Engineer: What is the target, and where does the binder sit?

Analyst: It is phosphopantetheine adenylyltransferase from Eubacteriales, an enzyme of coenzyme A biosynthesis. The site spans several helices and the neighbouring strands and loops. All structures here are predicted, and each verdict on binding is computed from them, not measured.

Engineer: The target sequence is: MKIGIYPGSFAPITKGHMDIILRASKLVDKLIIALLYNPAKTDMQFSVEDRLHMMHLATSDIGNVIVDSHSGLLVEYIQNKNIDLIIKGIRNSTDFEYEAQMAVINKKLHGNIETIFLLSSPEYTLLSSSVVRELIHFGGNIEEFVPKQIITTLHSLQKY

The starting design, an 88-residue minibinder, is: SDEELRKEYYRIAKEMLKEGEFTFKKDLKEEEVKEMLENAKVKKVDDLTDDDLFNIEGAEVIFVETYDGKKYLIAYYDDGSILAVQLN

Predicted starting complex, target first:
Amino acid sequence: MKIGIYPGSFAPITKGHMDIILRASKLVDKLIIALLYNPAKTDMQFSVEDRLHMMHLATSDIGNVIVDSHSGLLVEYIQNKNIDLIIKGIRNSTDFEYEAQMAVINKKLHGNIETIFLLSSPEYTLLSSSVVRELIHFGGNIEEFVPKQIITTLHSLQKY
Amino acid sequence: SDEELRKEYYRIAKEMLKEGEFTFKKDLKEEEVKEMLENAKVKKVDDLTDDDLFNIEGAEVIFVETYDGKKYLIAYYDDGSILAVQLN
């Protein structure tokens, strides 16, 4: 049984994340999408609870995807779990060199883990949660950038 | 144990920044790099806080540049703020 983990802040989950999730879910028996957050950072636009809710909504139709959260480092999360693979999305070559160095650290600290890199599909190479947050701030259209399942939730969070 | 693992993670991360080979660059002119560094929070690797290290993954763009014989890892954030880590 191969268990993969896809870590991120998911603030919010985007179509770029979904691209990686759908492809990674076919490579493993179970995929954990893990919201990693810094407990000392409290000024995030979307709460951990709201981000987890949207992650659940976005992935509800994918049978082998599990949503989870962890306050802290990825290596802390995987140390007490039976996880085989870290999945990382790479938007461009600049991302890869830095992420490769981080993968070396994770392997050094947990020698049974491997990291797999998936290249973003071309249409998502410029897409990030920060782009979505900026569009929300200026009242822009987000429908092309986020899963349809979370659009109503994002609109309701704007009002508050 | 989690506290010890976290400390070891950050220690190794600093070692990798000091010894890692980073070749990816943007095609920036020298004057653009100078202006970027003048507006950045510039730190040596040893001066990085745990928060600095944790948040590098959250940068909009990460790349490497050289200026005045020094090599910098540049973390550029979507609010326009910049962390420049002197690598040598």
């Amino acid at each position: 049984m191969k268990i993969g983990i896809y870590p991120g802040s998911f603030a919010p989950i985007t179509k770029g994340h979904m691209d990686i999730i759908l492809r990674a879910s076919k490579l493993v028996d179970k995929l954990i999408i893990a919201l990693l957050y810094n407990p000392a950072k409290t000024d995030m636009q979307f709460s951990v609870e709201d981000r987890l809710h949207m992650m659940h909504l976005a992935t509800s139709d994918i049978g082998n995807v599990i949503v989870d959260s962890h306050s802290g480092l990825l290596v802390e999360y995987i140390q007490n779990k039976n996880i085989d693979l870290i999945i990382k999305g790479i938007r461009n070559s600049t991302d890869f060199e830095y992420e490769a160095q981080m993968a070396v650290i994770n392997k050094k600290l947990h020698g049974n883990i491997e990291t797999i890199f998936l290249l973003s599909s071309p249409e998502y190479t410029l897409l990030s949660s920060s782009v979505v947050r900026e569009l929300i701030h200026f009242g822009g259209n987000i429908e092309e950038f986020v899963p349809k399942q979370i659009i109503t939730t994002l609109h309701s969070l704007q009002k508050y | 144990s989690d506290e010890e693992l976290r400390k070891e993670y950050y220690r190794i991360a600093k070692e990798m920044l000091k010894e890692g080979e980073f070749t990816f660059k943007k095609d920036l002119k020298e004057e653009e790099v100078k202006e970027m560094l003048e507006n950045a929070k510039v730190k040596k690797v040893d001066d990085l806080t745990d928060d600095d290290l944790f948040n590098i993954e959250g940068a909009e763009v990460i790349f490497v540049e050289t200026y005045d014989g020094k090599k910098y890892l540049i973390a550029y954030y979507d609010d326009g703020s910049i962390l420049a880590v002197q690598l040598n």

The first step mutates the binder with Tyr9→Phe and Ile62→Leu. What happens?

Analyst: Tyr9, in helix 1, lies against target Leu73, Ile105 and Leu109, and Ile62, in strand 2, meets target Tyr98. The modelled interaction gets weaker, so the start remains the running best. The variant cannot be placed reliably, and neither mutation can be singled out.

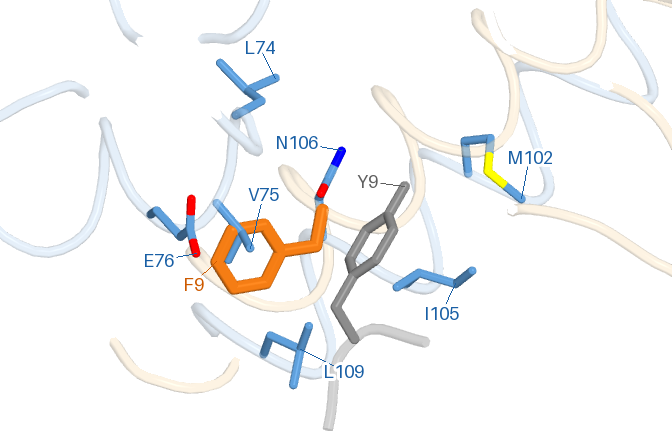
Tyr9→Phe overlaid on the starting pose, with the old side chain gray, the new one orange, and target residues including Val75, Ile105 and Leu109 blue. Throughout, dashed lines are the polar contacts of just the one model drawn; the text follows the consensus of the predictions, so the two can differ.

Engineer: What about Asp2→Glu, in helix 1?

Analyst: Asp2 only grazes target Glu76. Predicted strength stays about level, and the mutation is not kept. Glutamate also brushes target Gln79 and Asn80, probably too lightly to matter.

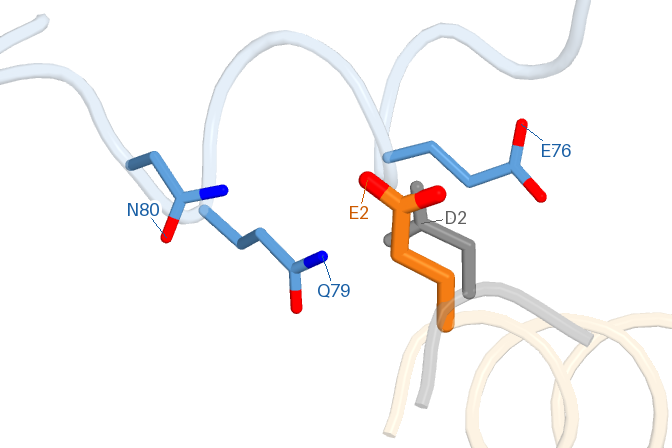
Asp2→Glu beside target Glu76, Gln79 and Asn80.

Engineer: And Arg6→Leu with Ala59→Asp?

Analyst: Arg6, in helix 1, rests on target Leu73 and forms a salt bridge with target Glu76, while loop residue Ala59 has no consistent partner. The pair weakens the modelled interaction. With no dependable pose, the cause stays open.

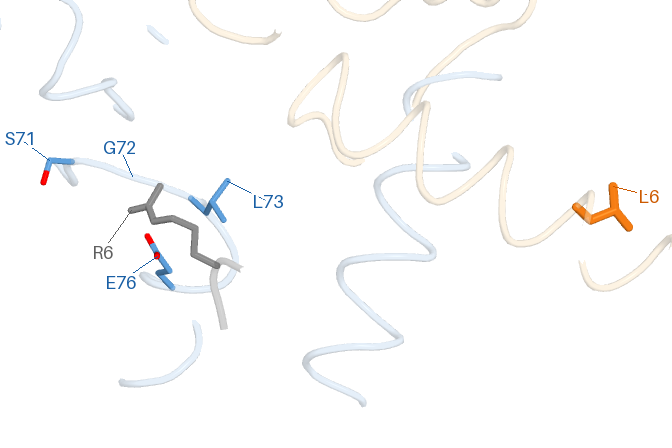
Arg6→Leu overlaid on the starting pose, near target Leu73 and Glu76.

Engineer: How does Arg6→Ser fare with Tyr9→Met?

Analyst: Both original residues touch target Leu73, with Arg6 also reaching target Glu76 and Tyr9 target Ile105 and Leu109. The modelled interaction comes out weaker. Shrinking two neighbours on one helix face may cost packing, but the placement is too uncertain to tell.

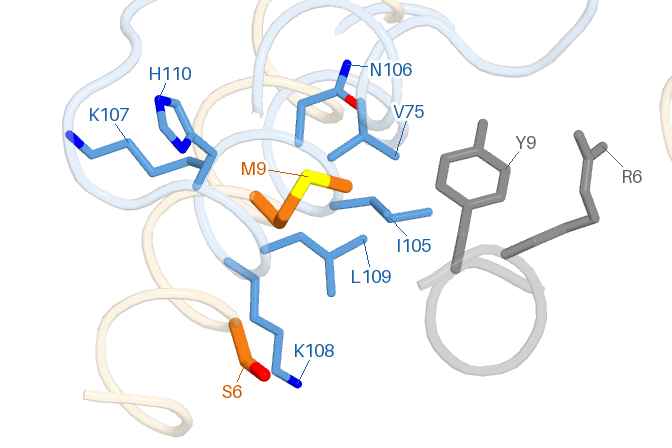
Arg6→Ser and Tyr9→Met overlaid on the starting pose, near target Val75, Ile105 and Leu109.

Engineer: What does Ile12→Leu do?

Analyst: Ile12, in helix 1, sits against target Ile105 and Leu109. The modelled interaction gets far stronger, making this the running best. Leucine keeps both partners and adds target Lys108, while binder Met16 gains target Tyr98. Leucine branches farther from the backbone and favors helices more than isoleucine, so it probably settles better on this hydrophobic patch.

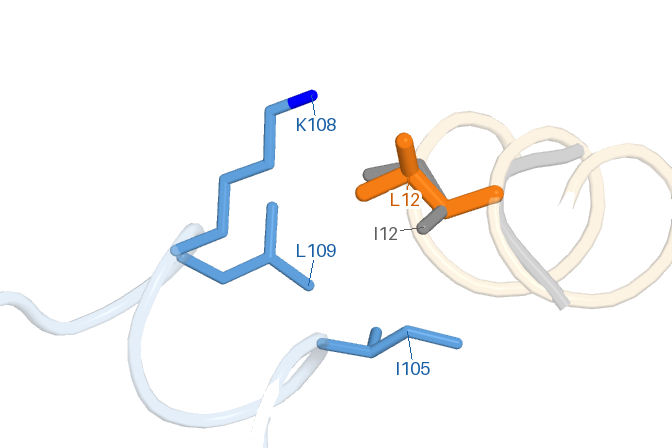
Ile12→Leu with target Ile105, Lys108 and Leu109.

Engineer: With Leu12 in place, what about Phe24→Tyr?

Analyst: Loop residue Phe24 contacts target Ser93 and Thr94, and its backbone hydrogen-bonds to target Glu97. Predicted strength hardly moves, so Phe24 stays. Tyrosine retains the Thr94 contact and the backbone bond, and its hydroxyl seems to add nothing.

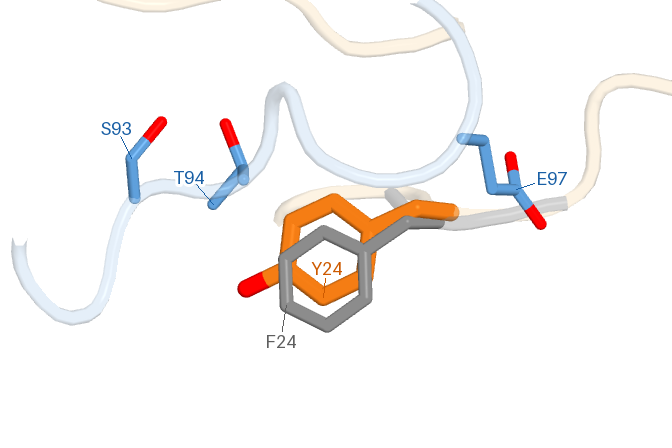
Phe24→Tyr with target Ser93, Thr94 and Glu97.

Engineer: The next step combines Asp2→Arg and Thr23→Asp.

Analyst: In the running best, Asp2 hydrogen-bonds to target Gln79, and loop residue Thr23 bonds to target Glu97 through both backbone and side chain. The result is a weaker modelled interaction. Arg2 only skims the surface, and Asp23 loses hold of the target. Repulsion between Asp23 and target Glu97 is plausible, though the two mutations are not separated.

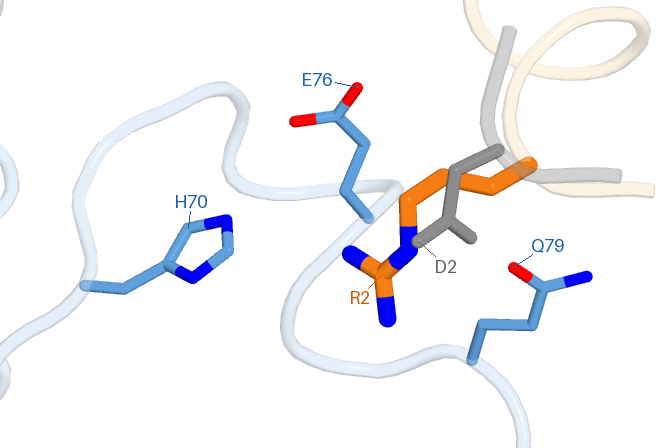
Asp2→Arg near target His70, Glu76 and Gln79.

Engineer: And Arg6→Lys on its own?

Analyst: Arg6 still touches target Leu73 and pairs with target Glu76. The modelled interaction is about as strong as before, and arginine stays. Lysine lies against both partners without the salt bridge, suggesting that a long, positive side chain can serve without that particular bond.

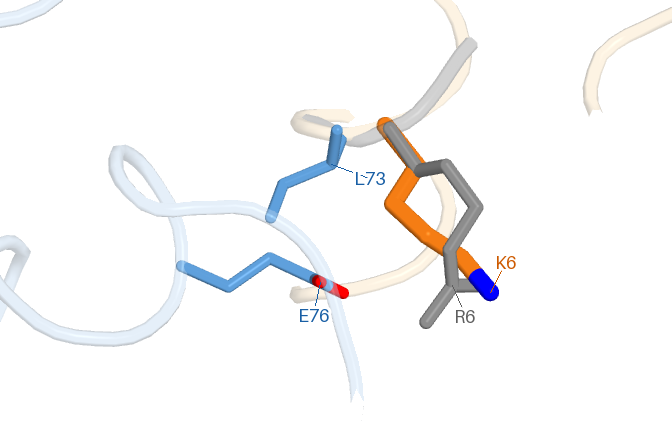
Arg6→Lys with target Leu73 and Glu76.

Engineer: What comes of Ala13→Phe with Glu57→Ala?

Analyst: Ala13, in helix 1, scarcely reaches target Ile105. Glu57, in helix 3, touches target Tyr98 but sits near the like charge of target Glu99. The modelled interaction strengthens, and both mutations are carried forward. Phe13 packs against target Met102, while Ala57 only brushes target Tyr98, which trades binder Ile56 and Ile62 for Val61. Filling a gap and relieving repulsion could each contribute.

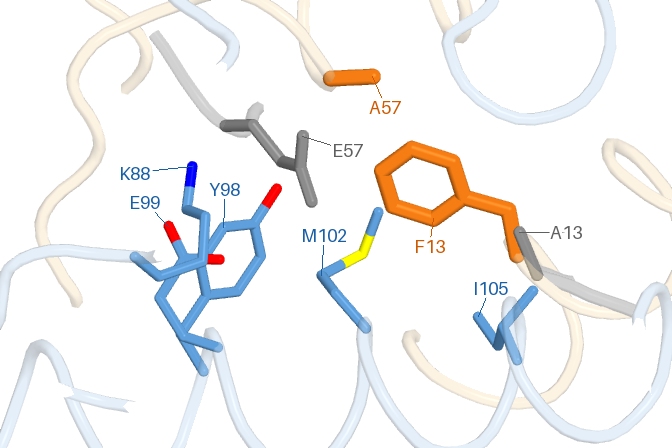
Ala13→Phe and Glu57→Ala with target Tyr98, Glu99, Met102 and Ile105.

Engineer: How about Asp2→Gln with Tyr10→Leu?

Analyst: Asp2 now lightly touches target Glu76 and Gln79, and Tyr10, also in helix 1, leans on target Leu73. Predicted binding weakens. Gln2 is just as peripheral as the aspartate, but Leu10 has no lasting contact, so losing the ring's reach is the likelier, though unproven, cause.

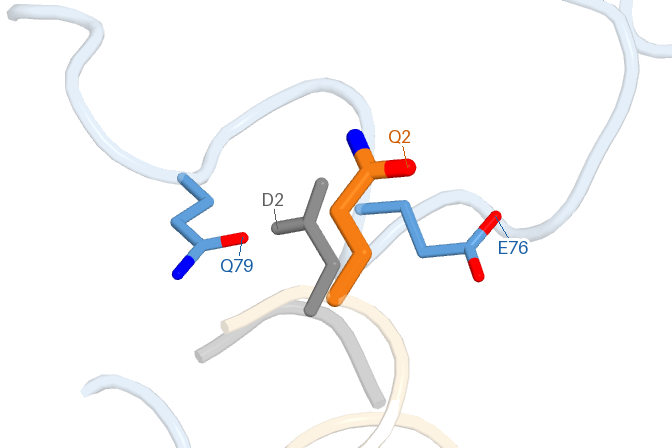
Asp2→Gln near target Glu76 and Gln79.

Engineer: And Met16→Phe with Phe63→Asn?

Analyst: Met16, in helix 1, spans target Tyr98, Gln101 and Ile105, and Phe63, in strand 2, meets that same tyrosine. Together the mutations weaken the modelled interaction. Phe16 exchanges target Ile105 for Met102, and Asn63 lets go of target Tyr98. Either a rigid ring at 16 or a small polar group at 63 could disturb the packing.

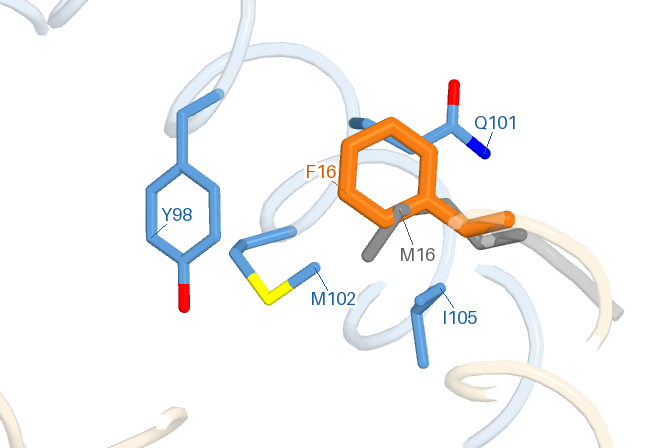
Met16→Phe with target Tyr98, Gln101, Met102 and Ile105.

Engineer: What happens with Phe54→Ile and Asp79→Gln?

Analyst: Phe54, in helix 3, covers target Tyr37, Asn38, Gly72 and Leu73, and loop residue Asp79 forms a salt bridge with target Lys41. The modelled interaction is essentially unchanged, so neither is kept. Ile54 retains only target Asn38, whereas Gln79 nestles among target Ala11, Met44, Phe46 and Arg133 and hydrogen-bonds to the target backbone at Gln45 and Phe46. A loss and a gain may be cancelling.

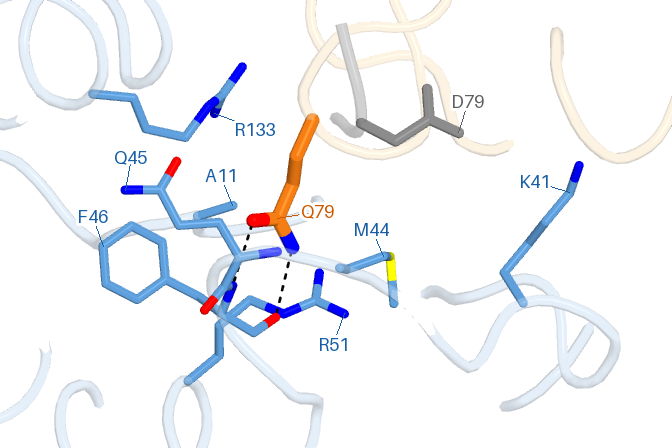
Asp79→Gln with target Lys41, Met44, Gln45, Phe46 and Arg133.

Engineer: What about Phe13→His?

Analyst: Phe13 rests on target Met102. With histidine, the modelled interaction gets weaker. His13 keeps that contact and even hydrogen-bonds to target Tyr98, but binder Val61 loses that tyrosine and binder Glu60 loses its salt bridge to target Arg91. This spot appears to prefer a hydrophobic ring, perhaps because one hydrogen bond does not repay burying a polar one.

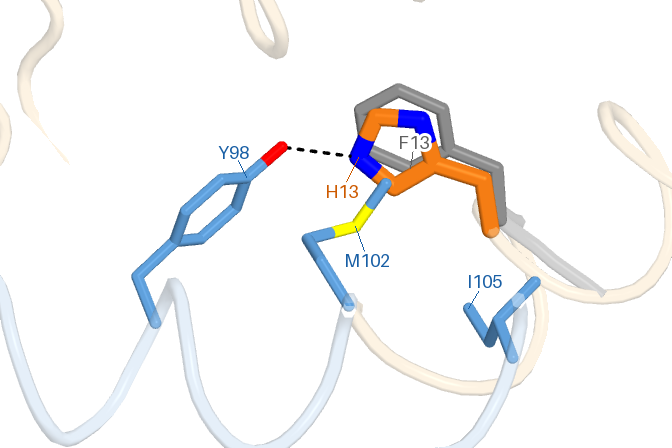
Phe13→His with target Tyr98, Met102 and Ile105.

Engineer: And Gly58→Leu?

Analyst: Gly58, in helix 3, has no regular contact with the target. A stronger modelled interaction follows, and Leu58 joins the running best. It reaches target Leu36, Tyr37 and Asn38, although binder Phe54 gives up Tyr37. Leucine probably covers surface that glycine leaves bare, and it may also steady the helix.

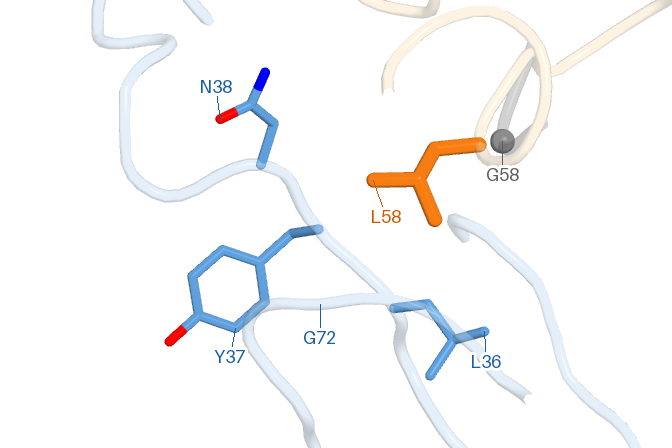
Gly58→Leu with target Leu36, Tyr37, Asn38 and Gly72.

Engineer: How does Tyr9→Phe do alongside Tyr77→Gly?

Analyst: Tyr9 now contacts target Leu73, Val75, Met102, Ile105 and Leu109, while Tyr77, in strand 3, grazes target Lys41. The modelled interaction grows stronger, and both are kept. Phe9 holds all those partners except Val75, and Gly77 remains marginal. Dropping a hydroxyl may suit such nonpolar surroundings, but Phe9 also appears in the first step's weaker prediction, so the accompanying mutation or the background seems to matter.

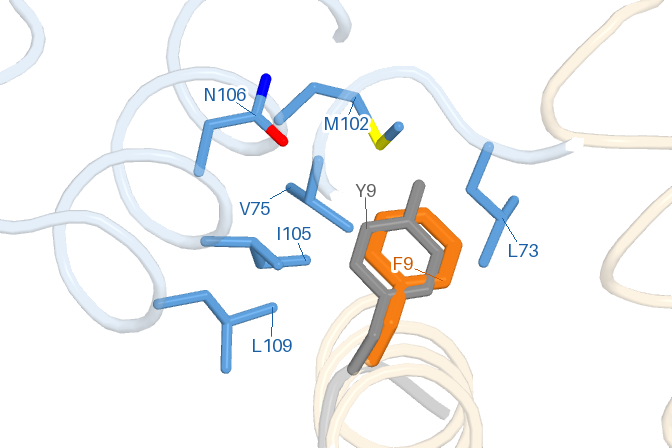
Tyr9→Phe with target Leu73, Val75, Met102, Ile105 and Leu109.

Engineer: What about Asn55→Glu with Val61→Glu?

Analyst: Asn55, in helix 3, hydrogen-bonds to target Asn38, and Val61, in strand 2, touches target Tyr98. There is little change in predicted strength, and the running best stands. Glu55 forms a salt bridge with target Lys41, and Glu61 with target Arg91. These may merely compensate for the contacts they replace.

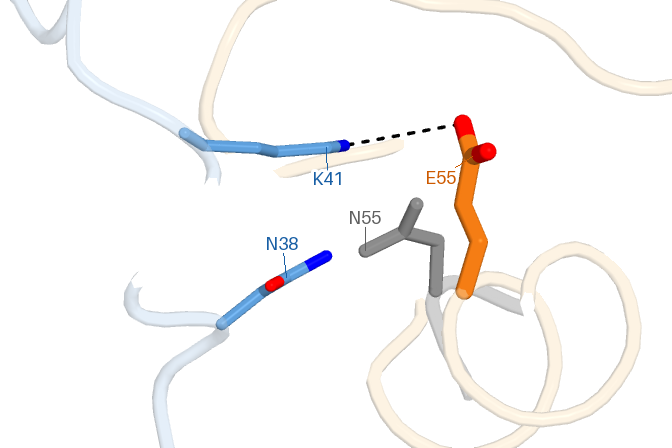
Asn55→Glu with target Asn38 and Lys41.

Engineer: And Asn55→Asp alone?

Analyst: Asn55 again starts from its bond to target Asn38. The modelled interaction holds about steady, so asparagine stays. Aspartate keeps the bond and adds a salt bridge to target Lys41, while binder Asp51 loses its own bond to Asn38. The exchange seems to bring no net benefit.

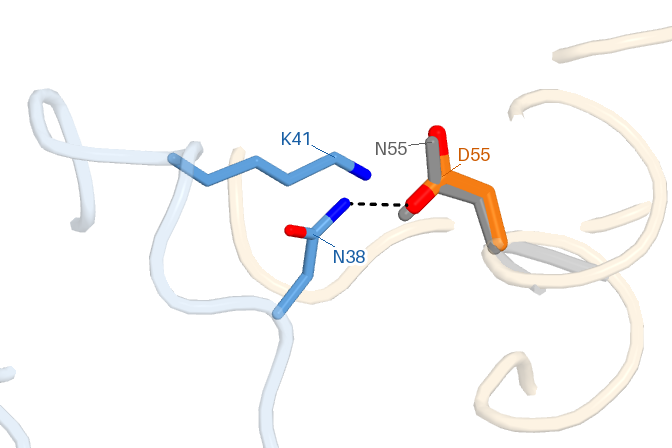
Asn55→Asp with target Asn38 and Lys41.

Engineer: What do Phe22→Val and Phe63→Arg do?

Analyst: Loop residue Phe22 lies against target Tyr98 and Gln101, and Phe63 against target Thr94 and Tyr98. This step weakens the modelled interaction. Val22 only skims target Glu97 and Gln101, and Arg63 finds no stable partner. Removing two rings from around target Tyr98 probably costs packing, though their shares are unknown.

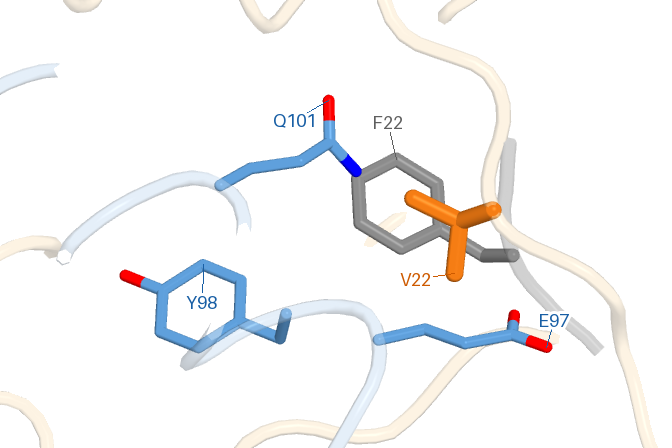
Phe22→Val with target Glu97, Tyr98 and Gln101.

Engineer: Which design comes out best overall?

Analyst: The one carrying Tyr9→Phe, Ile12→Leu, Ala13→Phe, Glu57→Ala, Gly58→Leu and Tyr77→Gly. Its modelled interaction is far stronger than the start's, and its interface is predicted with confidence.

Its sequence is: SDEELRKEFYRLFKEMLKEGEFTFKKDLKEEEVKEMLENAKVKKVDDLTDDDLFNIALAEVIFVETYDGKKYLIAYGDDGSILAVQLN

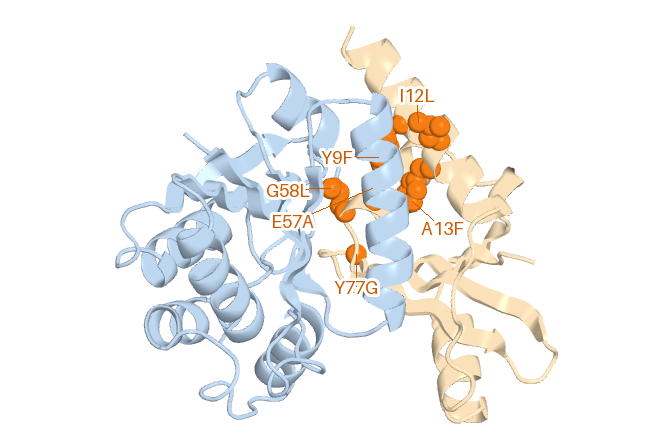
The whole final complex, with the target pale blue, the binder pale orange, and side chains that differ from the start as orange spheres.

Engineer: So what does this target want from a binder?

Analyst: The predictions favor a hydrophobic face on binder helix 1 against target Leu73, Met102, Ile105 and Leu109. The clearest preferences there are leucine over isoleucine at 12 and phenylalanine over histidine at 13, with binder Leu5, Phe9, Tyr10 and Met16 completing the face. In helix 3, they favor leucine at 58, reaching target Leu36, Tyr37 and Asn38.

Paired mutations suggest, less firmly, keeping aromatic rings at binder positions 22 and 63 around target Tyr98, threonine at 23 to bond with target Glu97, and an uncharged residue at 57 near target Glu99. At binder position 6, arginine and lysine are predicted to serve about equally beside target Glu76.

The predictions argue against shrinking the rings at binder positions 10, 22 and 63, putting polar groups into the hydrophobic face, or placing acids beside target Glu97 and Glu99, though most of that evidence also comes from pairs. Extra salt bridges to target Lys41 or Arg91 bring no clear predicted gain, so well-fitted nonpolar packing deserves attention first.